The target is the NTP pyrophosphohydrolase MazG putative catalytic core domain-containing protein.

Target sequence: MNDLIKDIEDWSVARNLNTQDAGKQLLKLVEEVGELSAAYNKRQLNKEVDSVGDIMVVLTIFCQQRGLSIQDCLEYAYRQISGRKGKLIDGVFVKEEDLNESTENN

Starting binder sequence: MTLKEAKEMLKILEKRRKKLRARAVKVDNKIANGEGDLPKNKRKFARLLEELLALLFTIGAVGRAEVEAEDAANQ

Predicted complex (target, then binder):
Amino acid sequence: MNDLIKDIEDWSVARNLNTQDAGKQLLKLVEEVGELSAAYNKRQLNKEVDSVGDIMVVLTIFCQQRGLSIQDCLEYAYRQISGRKGKLIDGVFVKEEDLNESTENN
Amino acid sequence: MTLKEAKEMLKILEKRRKKLRARAVKVDNKIANGEGDLPKNKRKFARLLEELLALLFTIGAVGRAEVEAEDAANQ
Repeated sequence: MNDLIKDIEDWSVARNLNTQDAGKQLLKLVEEVGELSAAYNKRQLNKEVDSVGDIMVVLTIFCQQRGLSIQDCLEYAYRQISGRKGKLIDGVFVKEEDLNESTENN
Repeated sequence: MTLKEAKEMLKILEKRRKKLRARAVKVDNKIANGEGDLPKNKRKFARLLEELLALLFTIGAVGRAEVEAEDAANQ
């Protein structure tokens, strides 16, 4: 994972993609999410693989353009989930504080 | 939905997708070049991305109907 991320970052730097406006990567991200959804719904596994990979490349370059690191973003996210407790409900992990979700005003 | 109906709908939706994408690109070019009213263009770009996302999900749903219709036709 880290070696591929670095290779993608280096590829982007070599082409000056990392310095470009982030709007084009946001547009591409929206398109790839839509393509992933389409591939899933059409049962096209090869296109699902392509879309997942393309999303990762887009996010890597977007992070560079925003002065972020995708690895730092992933580490931040993992710190938030690593000790999280909860259980699986209807195929979705529900964190513990949401299991007794109140109907009262929040 | 019949196979023919799905194929016709996908053609219409893809034409809309291309137009919406082109509009989003033009607005983002203005943002990137510092042209016009920046806050207004940023809001417009956000709305175009939301519309594009919704359209792409609709295309995906119709595509599922196409696959199901093709499977039935190949029985």

All structures and binding effects described here were computed, not measured.

The first step, D28->E + F45->W, was predicted to destabilize the complex greatly. On the binder's first helix, D28 had formed a salt bridge with target K24, while F45 on the second helix had rested against target G23. Glutamate keeps the charge with a longer reach, and tryptophan adds a bulkier ring. The mutant could not be placed reliably on the target, so its contacts were unknown.

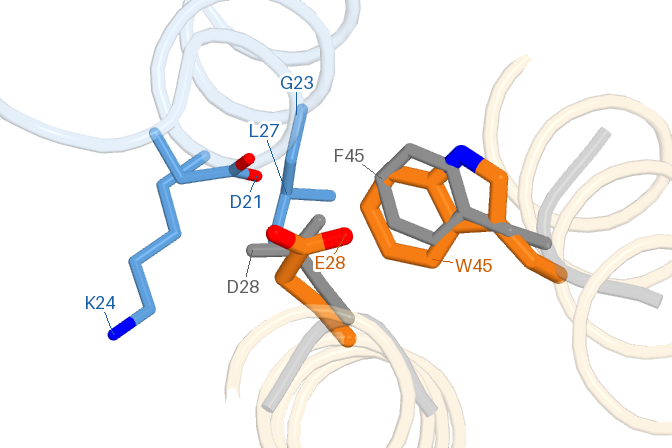
D28->E + F45->W near target D21, G23, K24 and L27, with old side chains in gray, new ones in orange and target residues in blue. In every panel, a dashed line is a polar contact in that particular model; only those that persist from model to model count as bonds in the text.

With L49->M + L52->N, the prediction was again a large destabilization. Binder L49 had lain against target L26, L27 and V30, and binder L52 against V30. No dependable binding mode emerged. Methionine is more flexible than leucine and asparagine is polar, so either might have covered this hydrophobic patch less well.

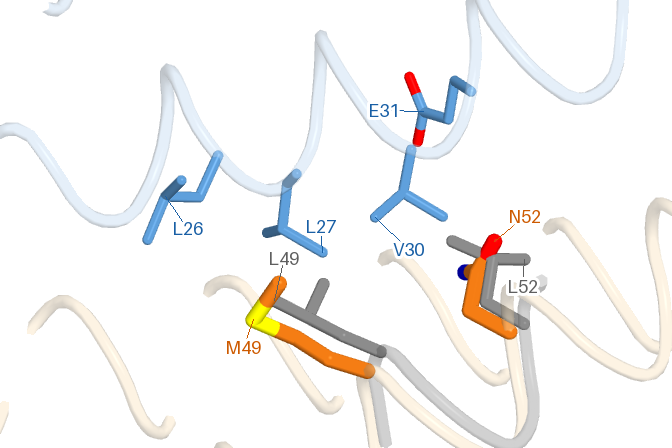
L49->M + L52->N beside target L26, L27, V30 and E31.

R21->H + R64->H was predicted to destabilize the complex. Binder R21 had touched target L27 and formed a salt bridge with E31, whereas binder R64 had met target N41, close to the like charge of R43. The mutant's position was uncertain. Histidine is shorter and mostly neutral, so losing the salt bridge may have outweighed any relief from repulsion.

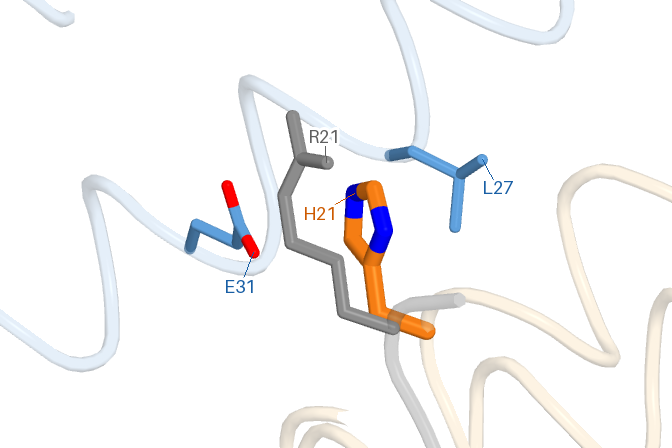
R21->H with target L27 and E31.

L56->N + R64->N left predicted stability about the same. Binder L56 had contacted target V30 and G34; N56 stayed against G34 and hydrogen-bonded to the V30 backbone. Binder N64 still met target N41, without a positive charge near R43. Elsewhere, binder L53 gained target V33, but binder L52 lost V30 and binder R17 lost its salt bridge to target E35. Gains and losses apparently balanced, and the starting design remained the parent sequence.

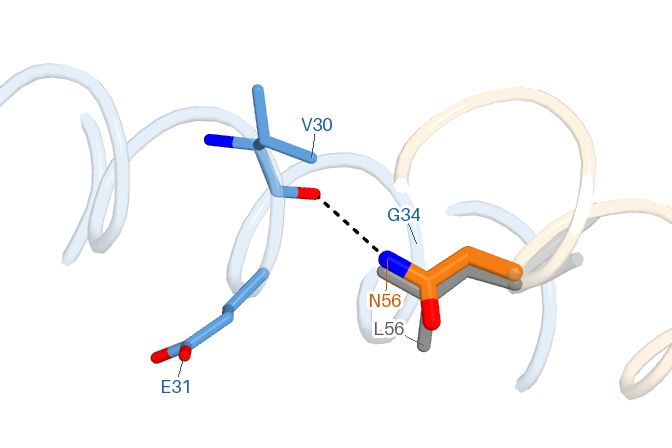
L56->N with target V30, E31 and G34.

A large destabilization was predicted for L49->R + L53->N. Both binder leucines had touched target V30, with L49 also covering L26 and L27. The mutant had no trustworthy placement. Burying charged or polar groups against such side chains strips them of water without offering a partner, a plausible cause here.

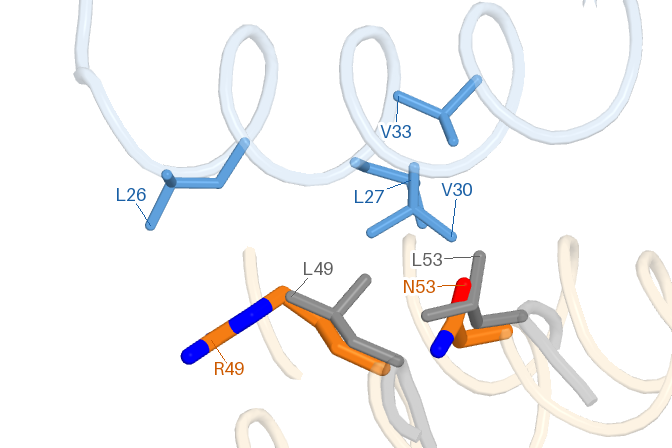
L49->R + L53->N near target L26, L27, V30 and V33.

The next step, R17->V + L52->Q, was also predicted to destabilize the complex severely. Valine could not replace the salt bridge from binder R17 to target E35, and glutamine put an amide where binder L52 had met target V30. No reliable arrangement was found. Both old contacts had disappeared at little net cost in the fourth step, so their loss alone was an incomplete explanation.

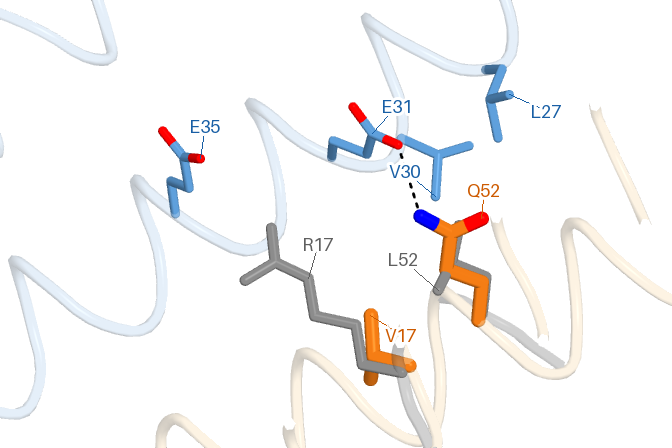
R17->V + L52->Q with target L27, V30, E31 and E35.

N29->W + V67->D was predicted to make the complex less stable. Binder N29 had hydrogen-bonded to target K24, and binder V67 had leaned on target K42. Tryptophan lacks asparagine's oxygen for accepting a hydrogen bond from lysine. Aspartate might in principle have paired with K42, but the model was too uncertain to show this.

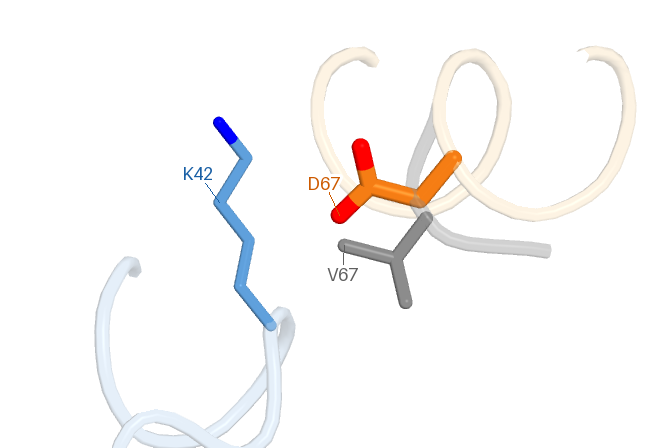
V67->D beside target K42.

For R21->N + E66->V, the computed effect was likewise destabilizing. Binder E66 had only grazed target K42, while binder R21 had supplied the salt bridge to target E31. The new contacts could not be established, but a short, neutral residue at 21 again accompanied a poorer result, suggesting that arginine's reach and charge were useful.

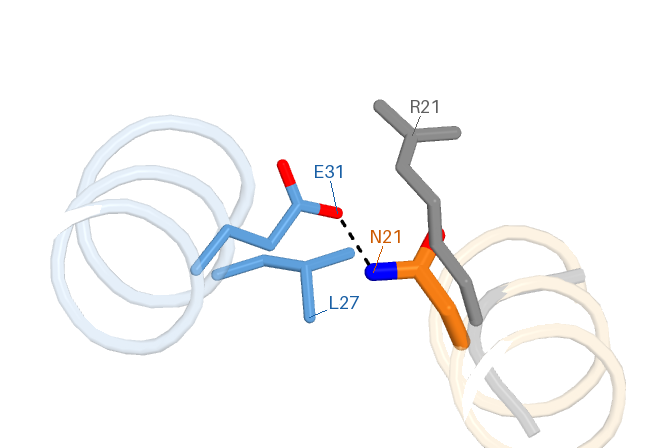
R21->N near target L27 and E31.

D28->E + F45->Y was predicted to stabilize the complex, and it became the parent sequence. Binder E28 kept the contacts with target G23 and K24, including the salt bridge, and still lay near the like-charged D21. Binder Y45 retained the contact with G23 and added a hydrogen bond to its backbone, although binder R17 lost its bridge to target E35.

This design differed from that of the first step only in having tyrosine instead of tryptophan at 45, so that choice accounted for the gap between them. Glycine leaves its backbone accessible, and tyrosine's hydroxyl probably exploited this without tryptophan's bulk. The separate contribution of E28 remained unknown.

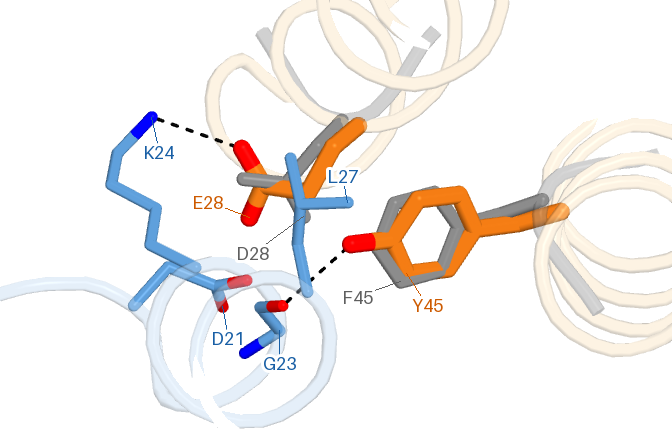
D28->E + F45->Y with target D21, G23, K24 and L27.

A large stabilization was predicted for L52->Y + G60->S, and both mutations were carried forward into a new parent sequence. Where binder L52 had touched only target V30, Y52 spread across L27, V30 and E31 and hydrogen-bonded to E31. Tyrosine seemed suited to this boundary between hydrophobic and charged surface, offering a ring to one and a hydroxyl to the other.

Binder G60 had scarcely reached target A38 and N41. S60 fitted against S37 and A38, hydrogen-bonding to their backbones and to S37 and N41, as a small polar residue can where helices approach closely. Binder L56 lost its contact with target G34. Either mutation, or both, could have produced the gain.

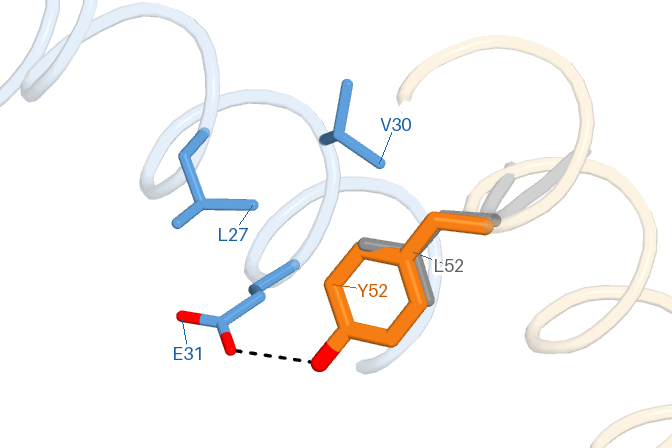
L52->Y with target L27, V30 and E31.

E28->R + Y45->T was predicted to destabilize the complex sharply. In the parent sequence, E28 held target K24 through a salt bridge and a hydrogen bond to its backbone, while Y45 bonded to the backbone of target G23. No credible binding mode remained. Arginine would face lysine with a like charge, and threonine was probably too short to stand in for tyrosine.

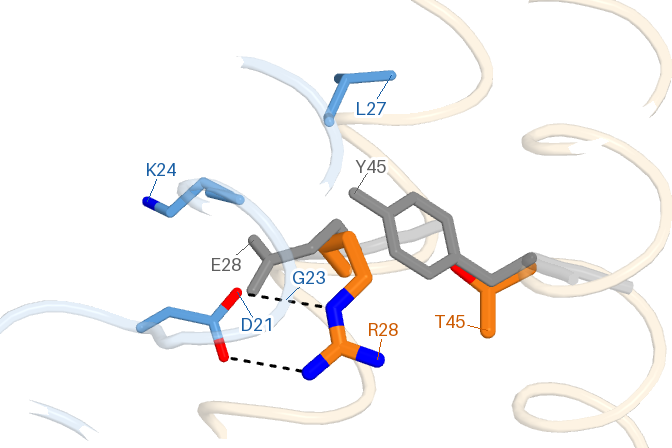
E28->R + Y45->T near target D21, G23, K24 and L27.

The step L49->R + G63->Q brought a large predicted loss of stability. Binder L49 had covered target L26 and L27, while binder G63 had only brushed target K42. The mutant's placement was unresolved. As with the earlier L49->R design, a charge on the hydrophobic patch was a likely cause, though crowding by glutamine could not be excluded.

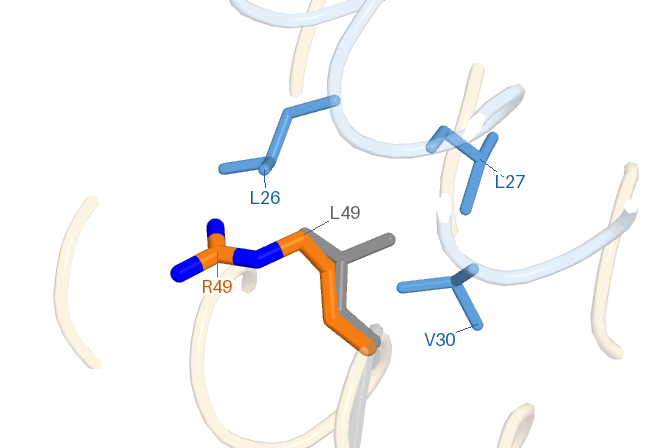
L49->R beside target L26, L27 and V30.

E28->N + Y45->R was predicted to destabilize the complex greatly. Binder N28 stayed against target G23 and K24 and bonded to the G23 backbone, but the salt bridge was gone, as was the hydrogen bond from binder N29 to K24. Binder R45 left G23 for a salt bridge with target D21, and binder S60 gained a backbone hydrogen bond to target N41. These new interactions apparently did not repay the loss of the tyrosine and the hold on K24.

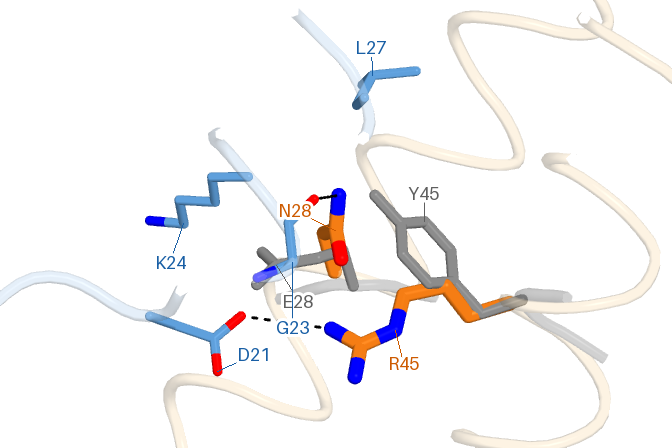
E28->N + Y45->R with target D21, G23, K24 and L27.

For R21->Y + E28->Q, too, the predicted destabilization was large. Binder Y21 touched target L27 instead of pairing with E31. Binder Q28 hydrogen-bonded to target D21 and still touched G23 and K24, but lost the salt bridge and the backbone bond to K24. Added contacts from binder A24 to target L27 and binder L56 to target G34 seemed poor compensation for the charge pairs.

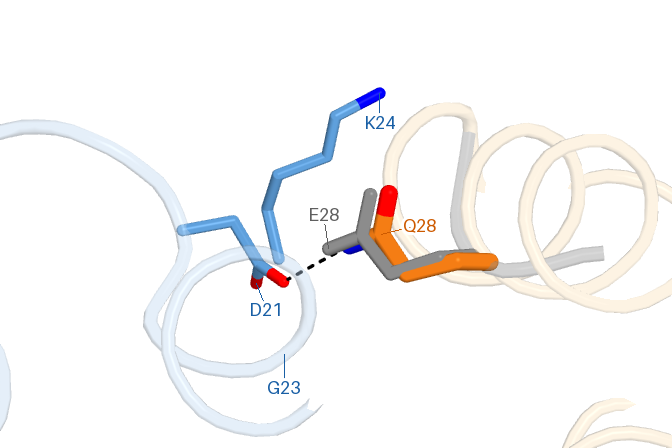
E28->Q near target D21, G23 and K24.

Y45->T + L56->I was predicted to leave the complex far less stable. Binder I56 touched target V30 as leucine had, but T45 made no lasting contact with the target. Binder E28 also lost its salt bridge and backbone bond to target K24, and binder F57 lost target S37, although binder A24 gained target L27. Tyrosine may have been steadying its neighbors, but isoleucine's branching could also have shifted the fit.

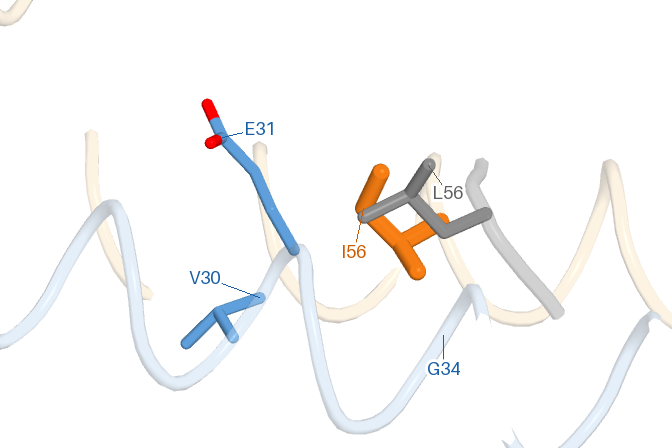
L56->I with target V30, E31 and G34.

The pair L56->E + V67->E was predicted to destabilize the complex strongly. Binder E56 touched target G34 in place of V30, and E67 only skimmed target N41 and K42, where valine had rested on K42. It was binder E66 that gained a salt bridge to K42. Since neutral asparagine had been tolerated at 56 in an earlier design, a charge near the hydrophobic patch may have been the difficulty, along with the loss of valine.

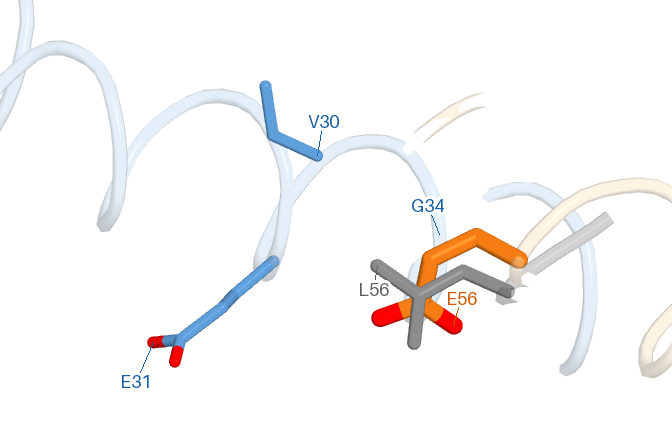
L56->E near target V30, E31 and G34.

E28->Q + A32->V was predicted to destabilize the complex. Binder V32 contacted target D21 just as alanine had. Binder Q28 again replaced the unfavorable approach to D21 with a hydrogen bond, while giving up the salt bridge and backbone bond to target K24. This suggested that pairing with K24 mattered more than avoiding D21, although valine's effect was not isolated.

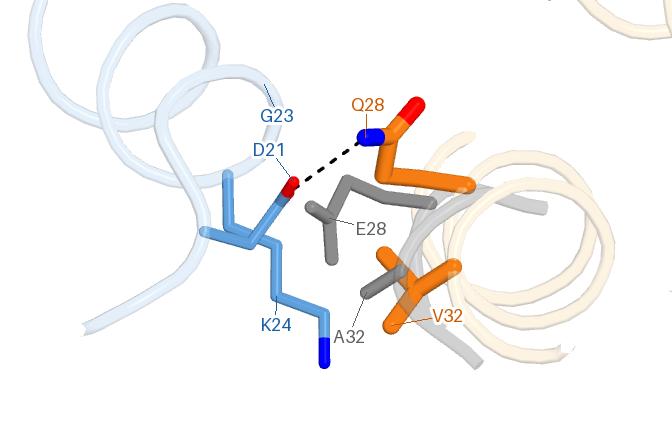
E28->Q + A32->V with target D21, G23 and K24.

With R21->F + F57->Y, a large destabilization was predicted. Phenylalanine could not reproduce the salt bridge from binder R21 to target E31, and tyrosine added a hydroxyl where binder F57 had lain against target V33 and S37. The binding mode was uncertain, so neither mutation could be singled out, but every design that replaced R21 had fared worse than its parent sequence.

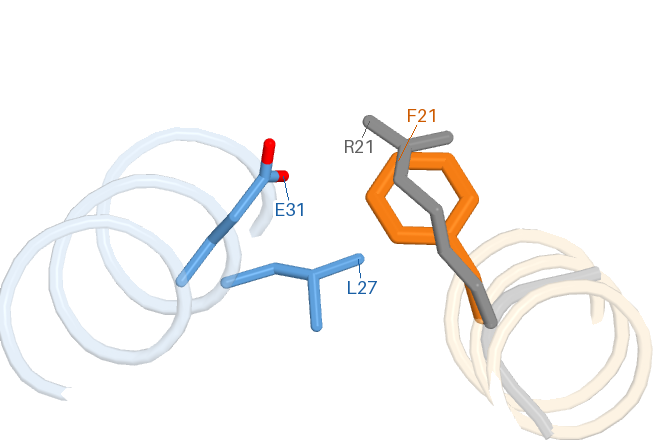
R21->F beside target L27 and E31.

The best design overall carried D28->E + F45->Y + L52->Y + G60->S. It was predicted to form a much more stable complex than the starting binder, with a confidently modelled interface.

Final binder sequence: MTLKEAKEMLKILEKRRKKLRARAVKVENKIANGEGDLPKNKRKYARLLEEYLALLFTISAVGRAEVEAEDAANQ

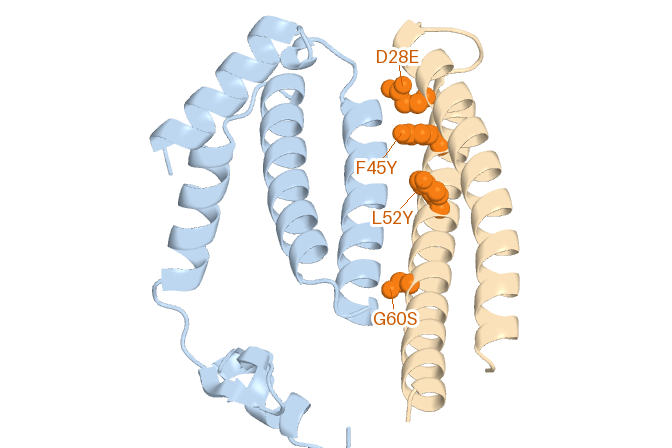
The whole final complex, with the target in pale blue, the binder in pale orange and side chains that differ from the start as orange spheres.

Taken together, the predictions favored a hydrophobic strip bordered by well-matched polar groups. Binder L49, L53, L56 and F57 covered the helical surface formed by target L26, L27, V30 and V33. Tyrosine was favored at binder positions 45 and 52, where it combined ring contact with hydrogen bonds to the target's G23 backbone and E31, respectively. A small serine at binder position 60 suited target S37, A38 and N41.

Around this strip, the predictions favored arginine at binder position 21 opposite target E31, and an acidic residue at binder position 28, supported by N29, opposite target K24. At the far end, binder V67 rested on target K42 and binder D71 paired with target R43, though D71 was never varied. The bridge from binder R17 to target E35 appeared dispensable, and asparagines were tolerated together at binder positions 56 and 64.

The predictions argued against charges within the hydrophobic strip, amides at binder position 52, tryptophan, threonine or arginine at 45, and giving up the charges at 21 and 28, even in exchange for new hydrogen bonds. Because mutations came in pairs, most of these preferences were inferred from patterns across designs.